# Reading an antibody interface, mutation by mutation

The starting design is an antibody Fv set against a virion structural protein from an unclassified Caudoviricetes virus, possibly just one domain of it. Its VH loops cover the target's strands, while its VL loops meet a neighbouring patch rich in charged residues. All structures and outcomes here are computed predictions, and none comes from an experiment.

Target: MTYRVTVRASERIEASALKGRTSYLCAEKDEPLTLLGQIPGTDQFVVSVQDRARPLVFKAREHELKF

Starting design: VH: EVQLQQSGPELVKPGASVKMSCKASGYTFTNDFAHWVKQKPGQGLEWIGFIRIYYGTTKYNEKFKGKATLTSDKSSSTAYMELSSLTSKDSAVYYCARTKPFIPSLLYWGQGTTLTVSS VL: DVLMTQTPLSLPVSLGDQASISCRSSQSLMNSKGNTFLEWYLQKPGQSPKLLIYKASNRLSGVPDRFSGSGSGTDFTLKISRVEAEDLGVYYCFQNYHSPKTFGGGTKLEIK

Modelled complex:
Amino acid sequence: MTYRVTVRASERIEASALKGRTSYLCAEKDEPLTLLGQIPGTDQFVVSVQDRARPLVFKAREHELKF
Amino acid sequence: EVQLQQSGPELVKPGASVKMSCKASGYTFTNDFAHWVKQKPGQGLEWIGFIRIYYGTTKYNEKFKGKATLTSDKSSSTAYMELSSLTSKDSAVYYCARTKPFIPSLLYWGQGTTLTVSS
Amino acid sequence: DVLMTQTPLSLPVSLGDQASISCRSSQSLMNSKGNTFLEWYLQKPGQSPKLLIYKASNRLSGVPDRFSGSGSGTDFTLKISRVEAEDLGVYYCFQNYHSPKTFGGGTKLEIK
């Protein structure tokens, strides 16, 4: 049996691609995300918008997710 | 240089449905959002919802759930909005607006689609 | 819903004047990283809205430096240091953080 865990973004999640004020939008607040796993020894999780062939995959802190 | 072309004006009777489109040219991006915004004549702006063009996932303003349905065609970079059970309250200009990867704001706006619901 | 309150509703000016528009949100627009998702748009007559300012204070490339945005959290200001004819129209603040995303009621910048 394969389990898929859905979480939600507790806030708008952006990743910095460049120094300064520009950022890459990963998820809007309250958007559902698939939980792929936790990075061992950290409060960081790997999540995706979709888990098919070309998912958008990014890291999020525990406080940026609502389990 | 991104240009958004929205479908033309619609004149419809109450109770009908309409589906309008918003096609982007000049770029392709997998993490692309299309937002829809309503503006009644001489009035302000109201956010309807967004769709991720590539993934088809949506988020709606609760006020528009059941009224608006957002879909997309990723191969043509086109977003669609269908409005159902139309009344005169739905008469408005409807804008689509799309983001740039590193400025995730309503950066590119279509010209608007005018919907008139006449009884 | 997050209420966005703009003041004034109408702002008559002479060309060359400084203009100041206020926007207040009923909830904080700041995420855990300190980014504040407040945007300013200008809609000229007969046109679609156009982005001027994002994240409260960042001017979009091509927007003149006479436009400046400030504020954080819930209280925001757009200033135009020297109003030109091309600046006339309706200004909207927009919170791009909470669902549903919401616009302010608009401020019409017009000639006295």

Numbering runs sequentially along each chain. Binder residues are marked VH or VL, and unmarked residues belong to the target. Each trial mutates the parent, the best design so far.

## 1. What does VH Phe33Val do?

Predicted affinity increases, making this the new parent. In CDR-H1, the phenylalanine packs against Leu25 and Glu28, whereas valine only grazes Leu25. Some packing on Tyr24 and Arg12 goes, but hydrogen bonds form from VH Phe102, VL Asn31 and VL Tyr54 to the target's backbone. The smaller side chain may let the Fv settle differently.

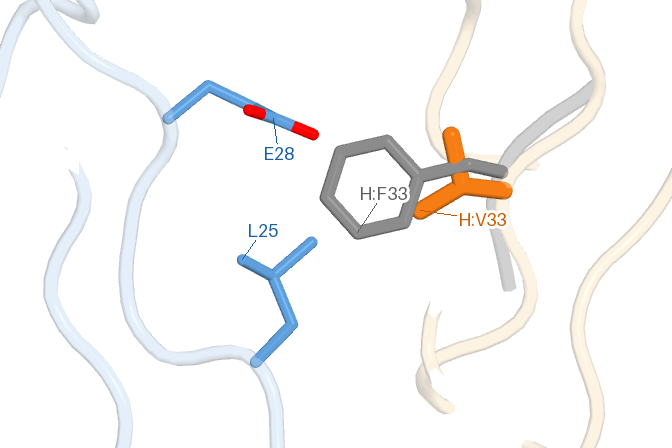
VH Phe33Val near Leu25 and Glu28, with the old side chain gray, the new one orange and target residues blue. In every panel, a dashed line is a polar contact in that particular model; a bond that most other predictions lack is treated as absent in the text.

## 2. How does VL Asn58Arg fare?

It scores below the parent. The CDR-L2 asparagine brushes Gly20 and Arg21, but arginine finds no lasting partner, and VH Phe102 loses its backbone bond to Ser23. A long, positive side chain may sit poorly beside Arg21.

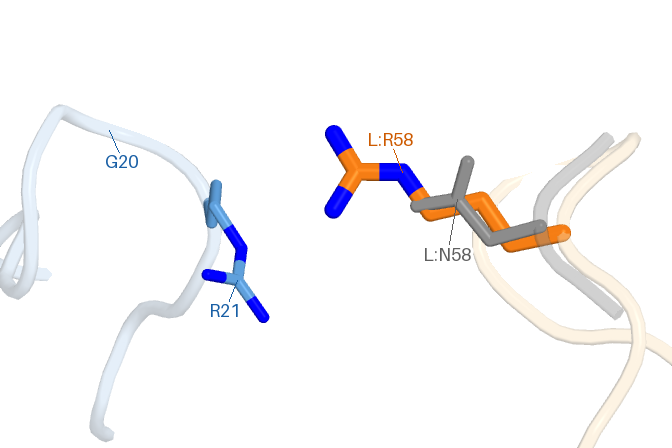
VL Asn58Arg near Gly20 and Arg21.

## 3. What follows from VH Phe102His + VL Tyr97Ala?

The pair is less likely to bind, by the model. In CDR-H3, histidine keeps phenylalanine's contact with Thr22 but loses Tyr24 and the backbone bond to Ser23. In CDR-L3, alanine gives up most of tyrosine's packing on Glu11, Arg12 and Lys29. Either loss could matter.

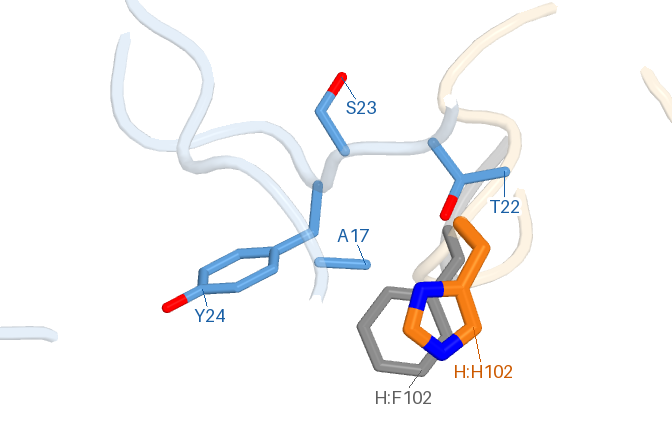
VH Phe102His with Ala17, Thr22, Ser23 and Tyr24.

## 4. What about VH Arg52Asp + VL Lys33Leu?

Predicted affinity decreases sharply, and no reliable pose emerges. The CDR-H2 arginine forms a salt bridge with Glu31, bonds to Cys26's backbone and packs on Val49; aspartate would probably repel Glu31. In CDR-L1, leucine's side chain cannot replace lysine's hydrogen bond to Glu14's backbone.

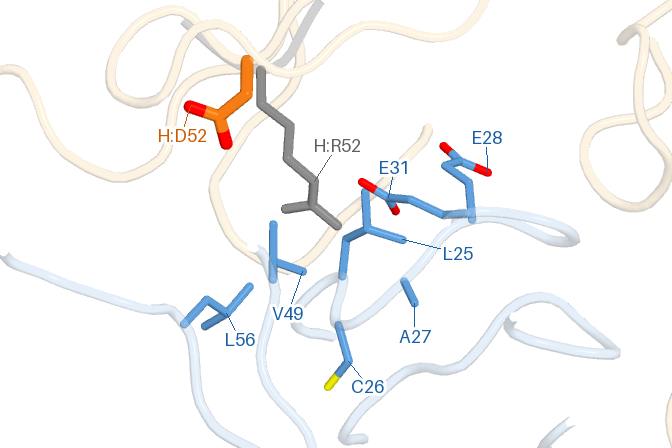
VH Arg52Asp, laid onto the parent's pose, near Cys26, Glu31 and Val49.

## 5. Where does VL Lys55Tyr + VL Asn58Asp lead?

It scores far below the parent, with its placement uncertain. In CDR-L2, VL Lys55 pairs with Glu14 and hydrogen-bonds to Ser23 and Gly20's backbone. Tyrosine cannot make that salt bridge, and aspartate adds negative charge where asparagine lightly meets Gly20 and Arg21. The charge shift may hurt, though neither mutation is isolated.

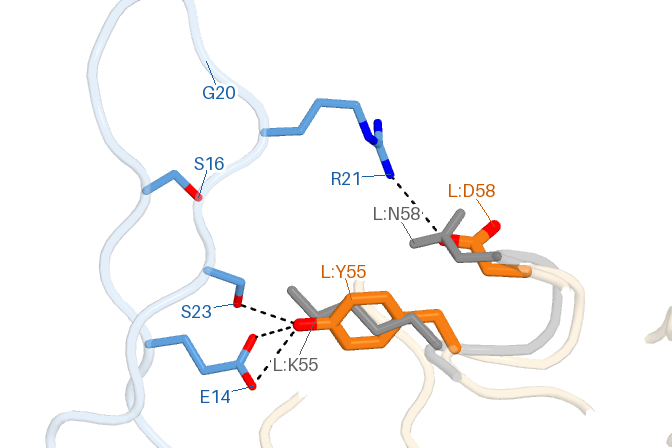
VL Lys55Tyr + VL Asn58Asp near Glu14, Gly20, Arg21 and Ser23.

## 6. What does VH Phe102His do alone?

By the score, it is far inferior. Histidine again keeps only Thr22, while VL Tyr54 and VL Lys55 lose backbone bonds to Arg21 and Gly20. The hydrophobic ring may help seat both chains. This mutation suffices to explain trial 3's decline, although the contacts do not reveal why that pair suffers less.

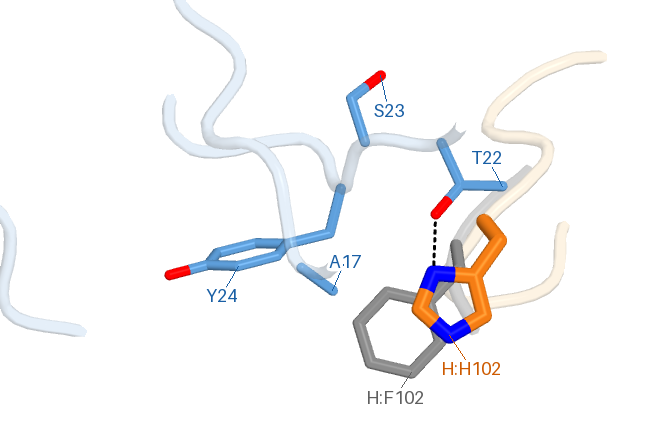
VH Phe102His beside Ala17, Thr22, Ser23 and Tyr24.

## 7. How does VH Asp32Asn + VL His98Asp compare?

The model makes it much less likely to bind. VH position 32, in CDR-H1, has no stable contact either way. In CDR-L3, aspartate turns histidine's hydrogen bond with Lys29 into a salt bridge, but also lies near Asp30. That repulsion could outweigh the gain, or the VH mutation could disturb its own loop.

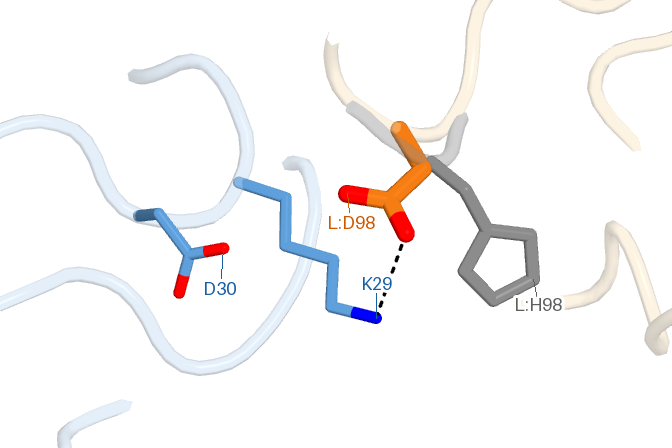
VL His98Asp with Lys29 and Asp30.

## 8. What comes of VH Thr57Tyr?

It scores above the parent and replaces it. The CDR-H2 threonine hardly reaches Glu31, Val49 and Gln50, while tyrosine packs against Glu31 and Pro32. VH Arg52 also gains packing on Glu31, and VH Tyr55 trades Pro55 for Asp51. The broad ring plausibly covers surface that threonine leaves open, even though VH Phe102 slips off Tyr24.

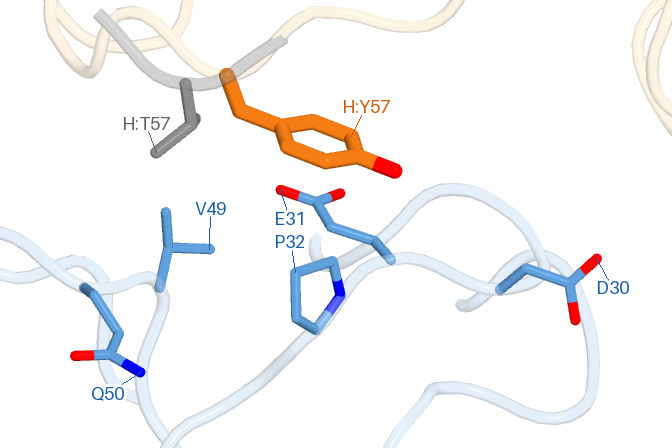
VH Thr57Tyr near Glu31, Pro32, Val49 and Gln50.

## 9. What happens with VL Lys101Leu?

Predicted affinity decreases steeply. The CDR-L3 lysine sits near the like-charged Arg12 but forms a salt bridge with Glu28. Leucine engages neither, and VL Asn31 loses Glu11 and Arg12. The bridge seems worth more than the repulsion costs.

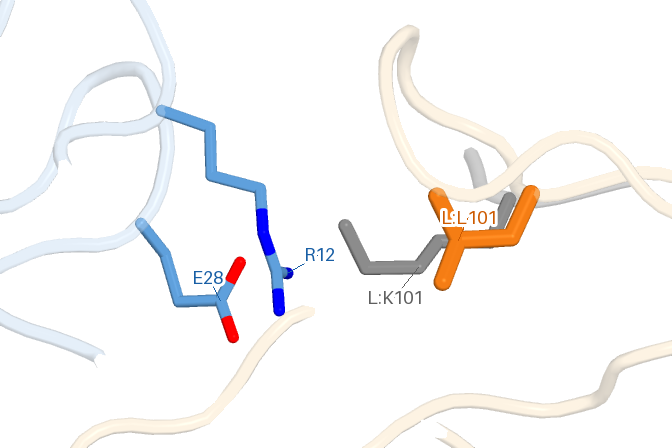
VL Lys101Leu with Arg12 and Glu28.

## 10. Does VH Ile103Val make a difference?

Yes, it is inferior by the score. The CDR-H3 isoleucine skims Arg21 and Ser23, and valine only Ser23. VH Tyr55 also loses its packing on Asp51. Such small changes do not clearly explain the drop.

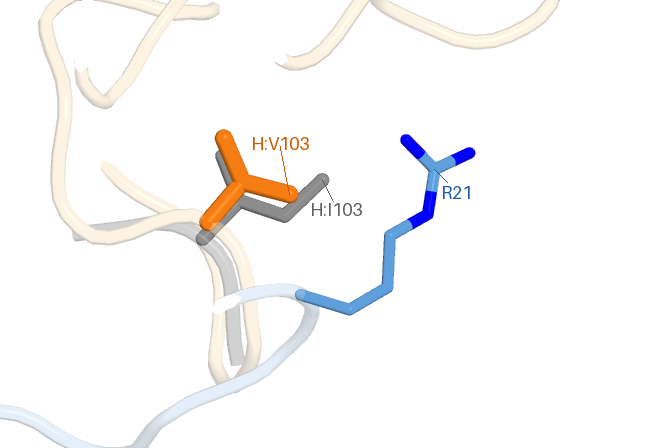
VH Ile103Val near Arg21.

## 11. How does VH Phe29Trp + VH Arg52Tyr turn out?

It scores well below the parent. In CDR-H1, tryptophan loosens phenylalanine's packing on Tyr24. Tyrosine still packs against and hydrogen-bonds to Glu31, but lacks arginine's salt bridge and its contacts with Cys26 and Val49. As in trial 4, losing the arginine is a plausible but unisolated cause.

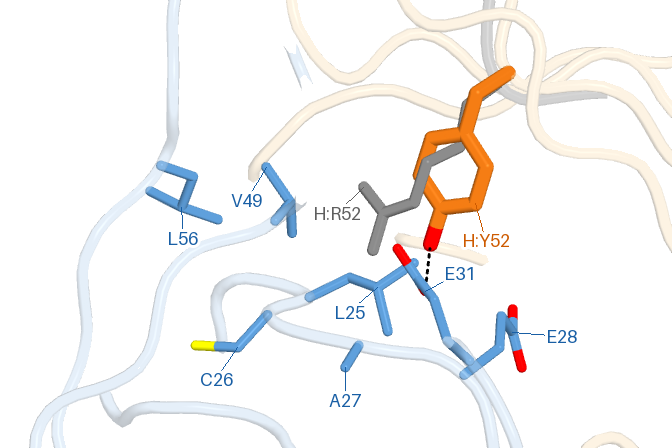
VH Arg52Tyr near Cys26, Glu31 and Val49.

## 12. What is the effect of VH Pro101Met?

Predicted affinity stays about level, so the parent remains. The CDR-H3 proline has no persistent contact. Methionine reaches Tyr24, but VH Phe29 lets go of it, so the two changes may cancel.

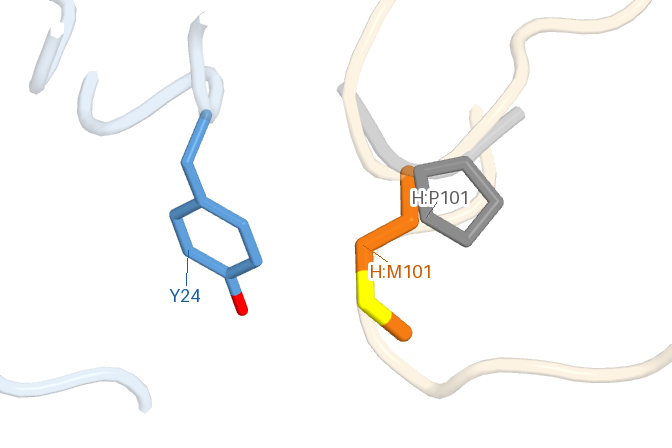
VH Pro101Met beside Tyr24.

## 13. What do we get from VL Ser32Phe + VL Lys33Arg?

This CDR-L1 variant is far less likely to bind, by the model. Phenylalanine packs on Glu11 and His63 and keeps the backbone bond to Glu11, but loses serine's side-chain bond. Arginine retains lysine's salt bridge with Glu64 while switching its backbone partner from Glu14 to Lys59. VH Phe102's bond to Ser23 also disappears, hinting at a wider shift.

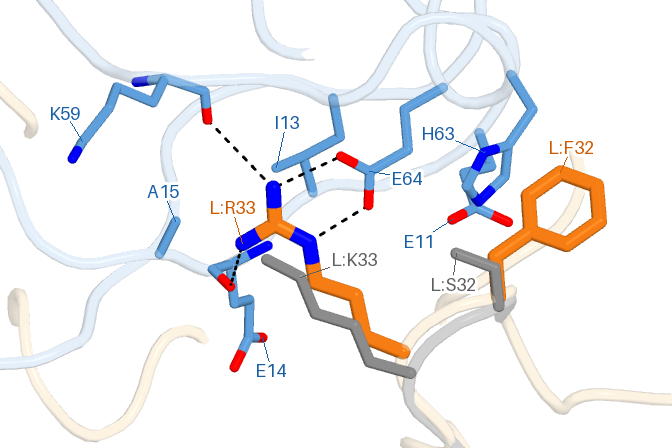
VL Ser32Phe + VL Lys33Arg with Glu11, Glu14, Lys59, His63 and Glu64.

## 14. How does VH Phe102Asp perform?

It scores below the parent. Aspartate preserves both the Thr22 packing and the Ser23 backbone bond, yet VH Phe29 and VH Asn31 lose Tyr24, and VL Tyr54 loses its bond to Arg21. As with histidine, a polar replacement seems to unsettle the surrounding contacts.

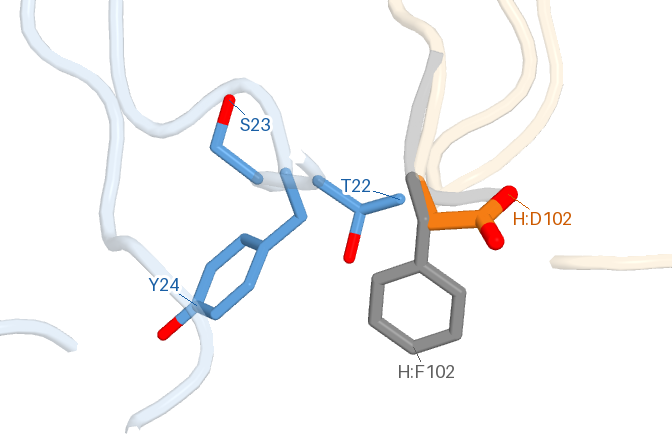
VH Phe102Asp with Thr22, Ser23 and Tyr24.

## 15. What results from VL Lys33Arg + VL Pro100Thr?

The pair is superior by the score and becomes the parent. Arginine keeps lysine's bonds to Glu14 and Glu64, adds one to Lys59's backbone and packs on Glu64, where VL Ser32 also gains a hydrogen bond. VL position 100, in CDR-L3, holds no steady contact either way, but could alter its loop, so credit is uncertain. The contrast with trial 13 suggests that VL Ser32Phe is the liability there.

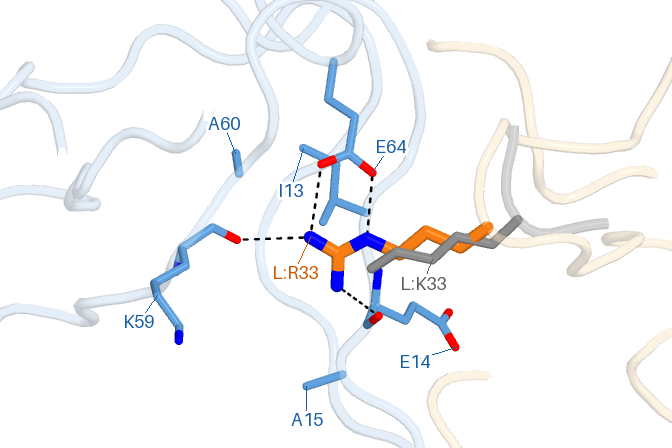
VL Lys33Arg with Glu14, Lys59 and Glu64.

## 16. What does VL Ser99Ala change?

It scores about the same, and the parent stays. Alanine still packs on Asp30 but loses the CDR-L3 serine's hydrogen bond to it and its contact with Lys29. Those interactions appear to contribute little.

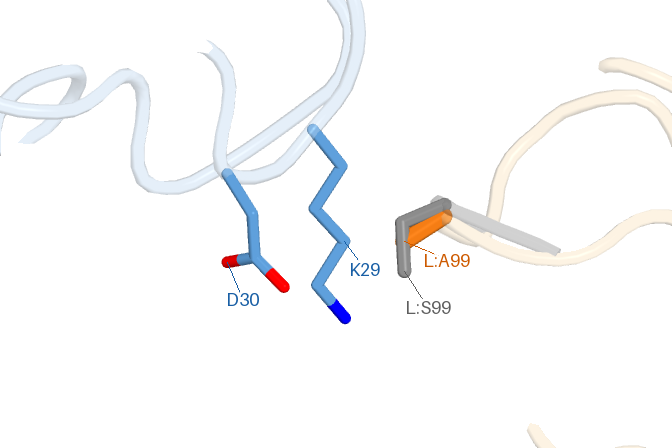
VL Ser99Ala near Lys29 and Asp30.

## What this target wants from a binder

The best design comes from trial 15 and carries VH Phe33Val + VH Thr57Tyr + VL Lys33Arg + VL Pro100Thr. It scores far above the start, with a confidently predicted interface.

Final design: VH: EVQLQQSGPELVKPGASVKMSCKASGYTFTNDVAHWVKQKPGQGLEWIGFIRIYYGYTKYNEKFKGKATLTSDKSSSTAYMELSSLTSKDSAVYYCARTKPFIPSLLYWGQGTTLTVSS VL: DVLMTQTPLSLPVSLGDQASISCRSSQSLMNSRGNTFLEWYLQKPGQSPKLLIYKASNRLSGVPDRFSGSGSGTDFTLKISRVEAEDLGVYYCFQNYHSTKTFGGGTKLEIK

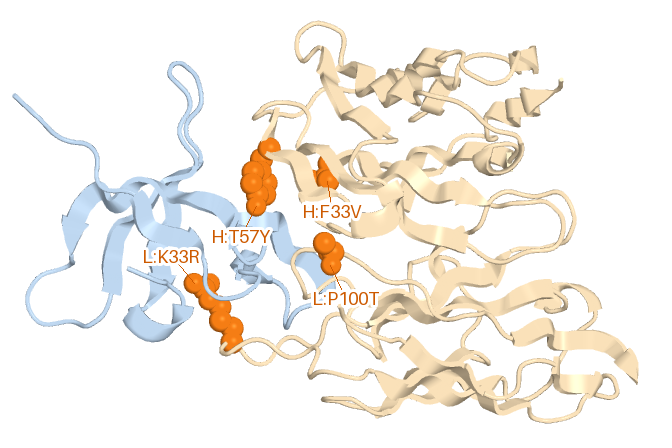
The final complex, with the target pale blue, the binder pale orange and side chains that differ from the start as orange spheres.

The predictions favor positive side chains facing the target's glutamates. The clearest case is VL Lys101 against Glu28. VH Arg52 against Glu31, VL Lys55 against Glu14 and VL Arg33 against Glu64 fit the pattern, though they are only tested in paired mutations.

They also favor aromatic rings at VH 57, over Glu31 and Pro32, and at VH 102, beside Thr22. Valine is preferred to phenylalanine at VH 33, isoleucine to valine at VH 103, and probably a small hydroxyl side chain at VL 32, beside Glu11.

They argue against removing those positive charges, making VH 102 polar or putting arginine at VL 58. Bulk at VL 32 and negative charge near Asp30 are suspect too, since a new contact may cost more than it brings.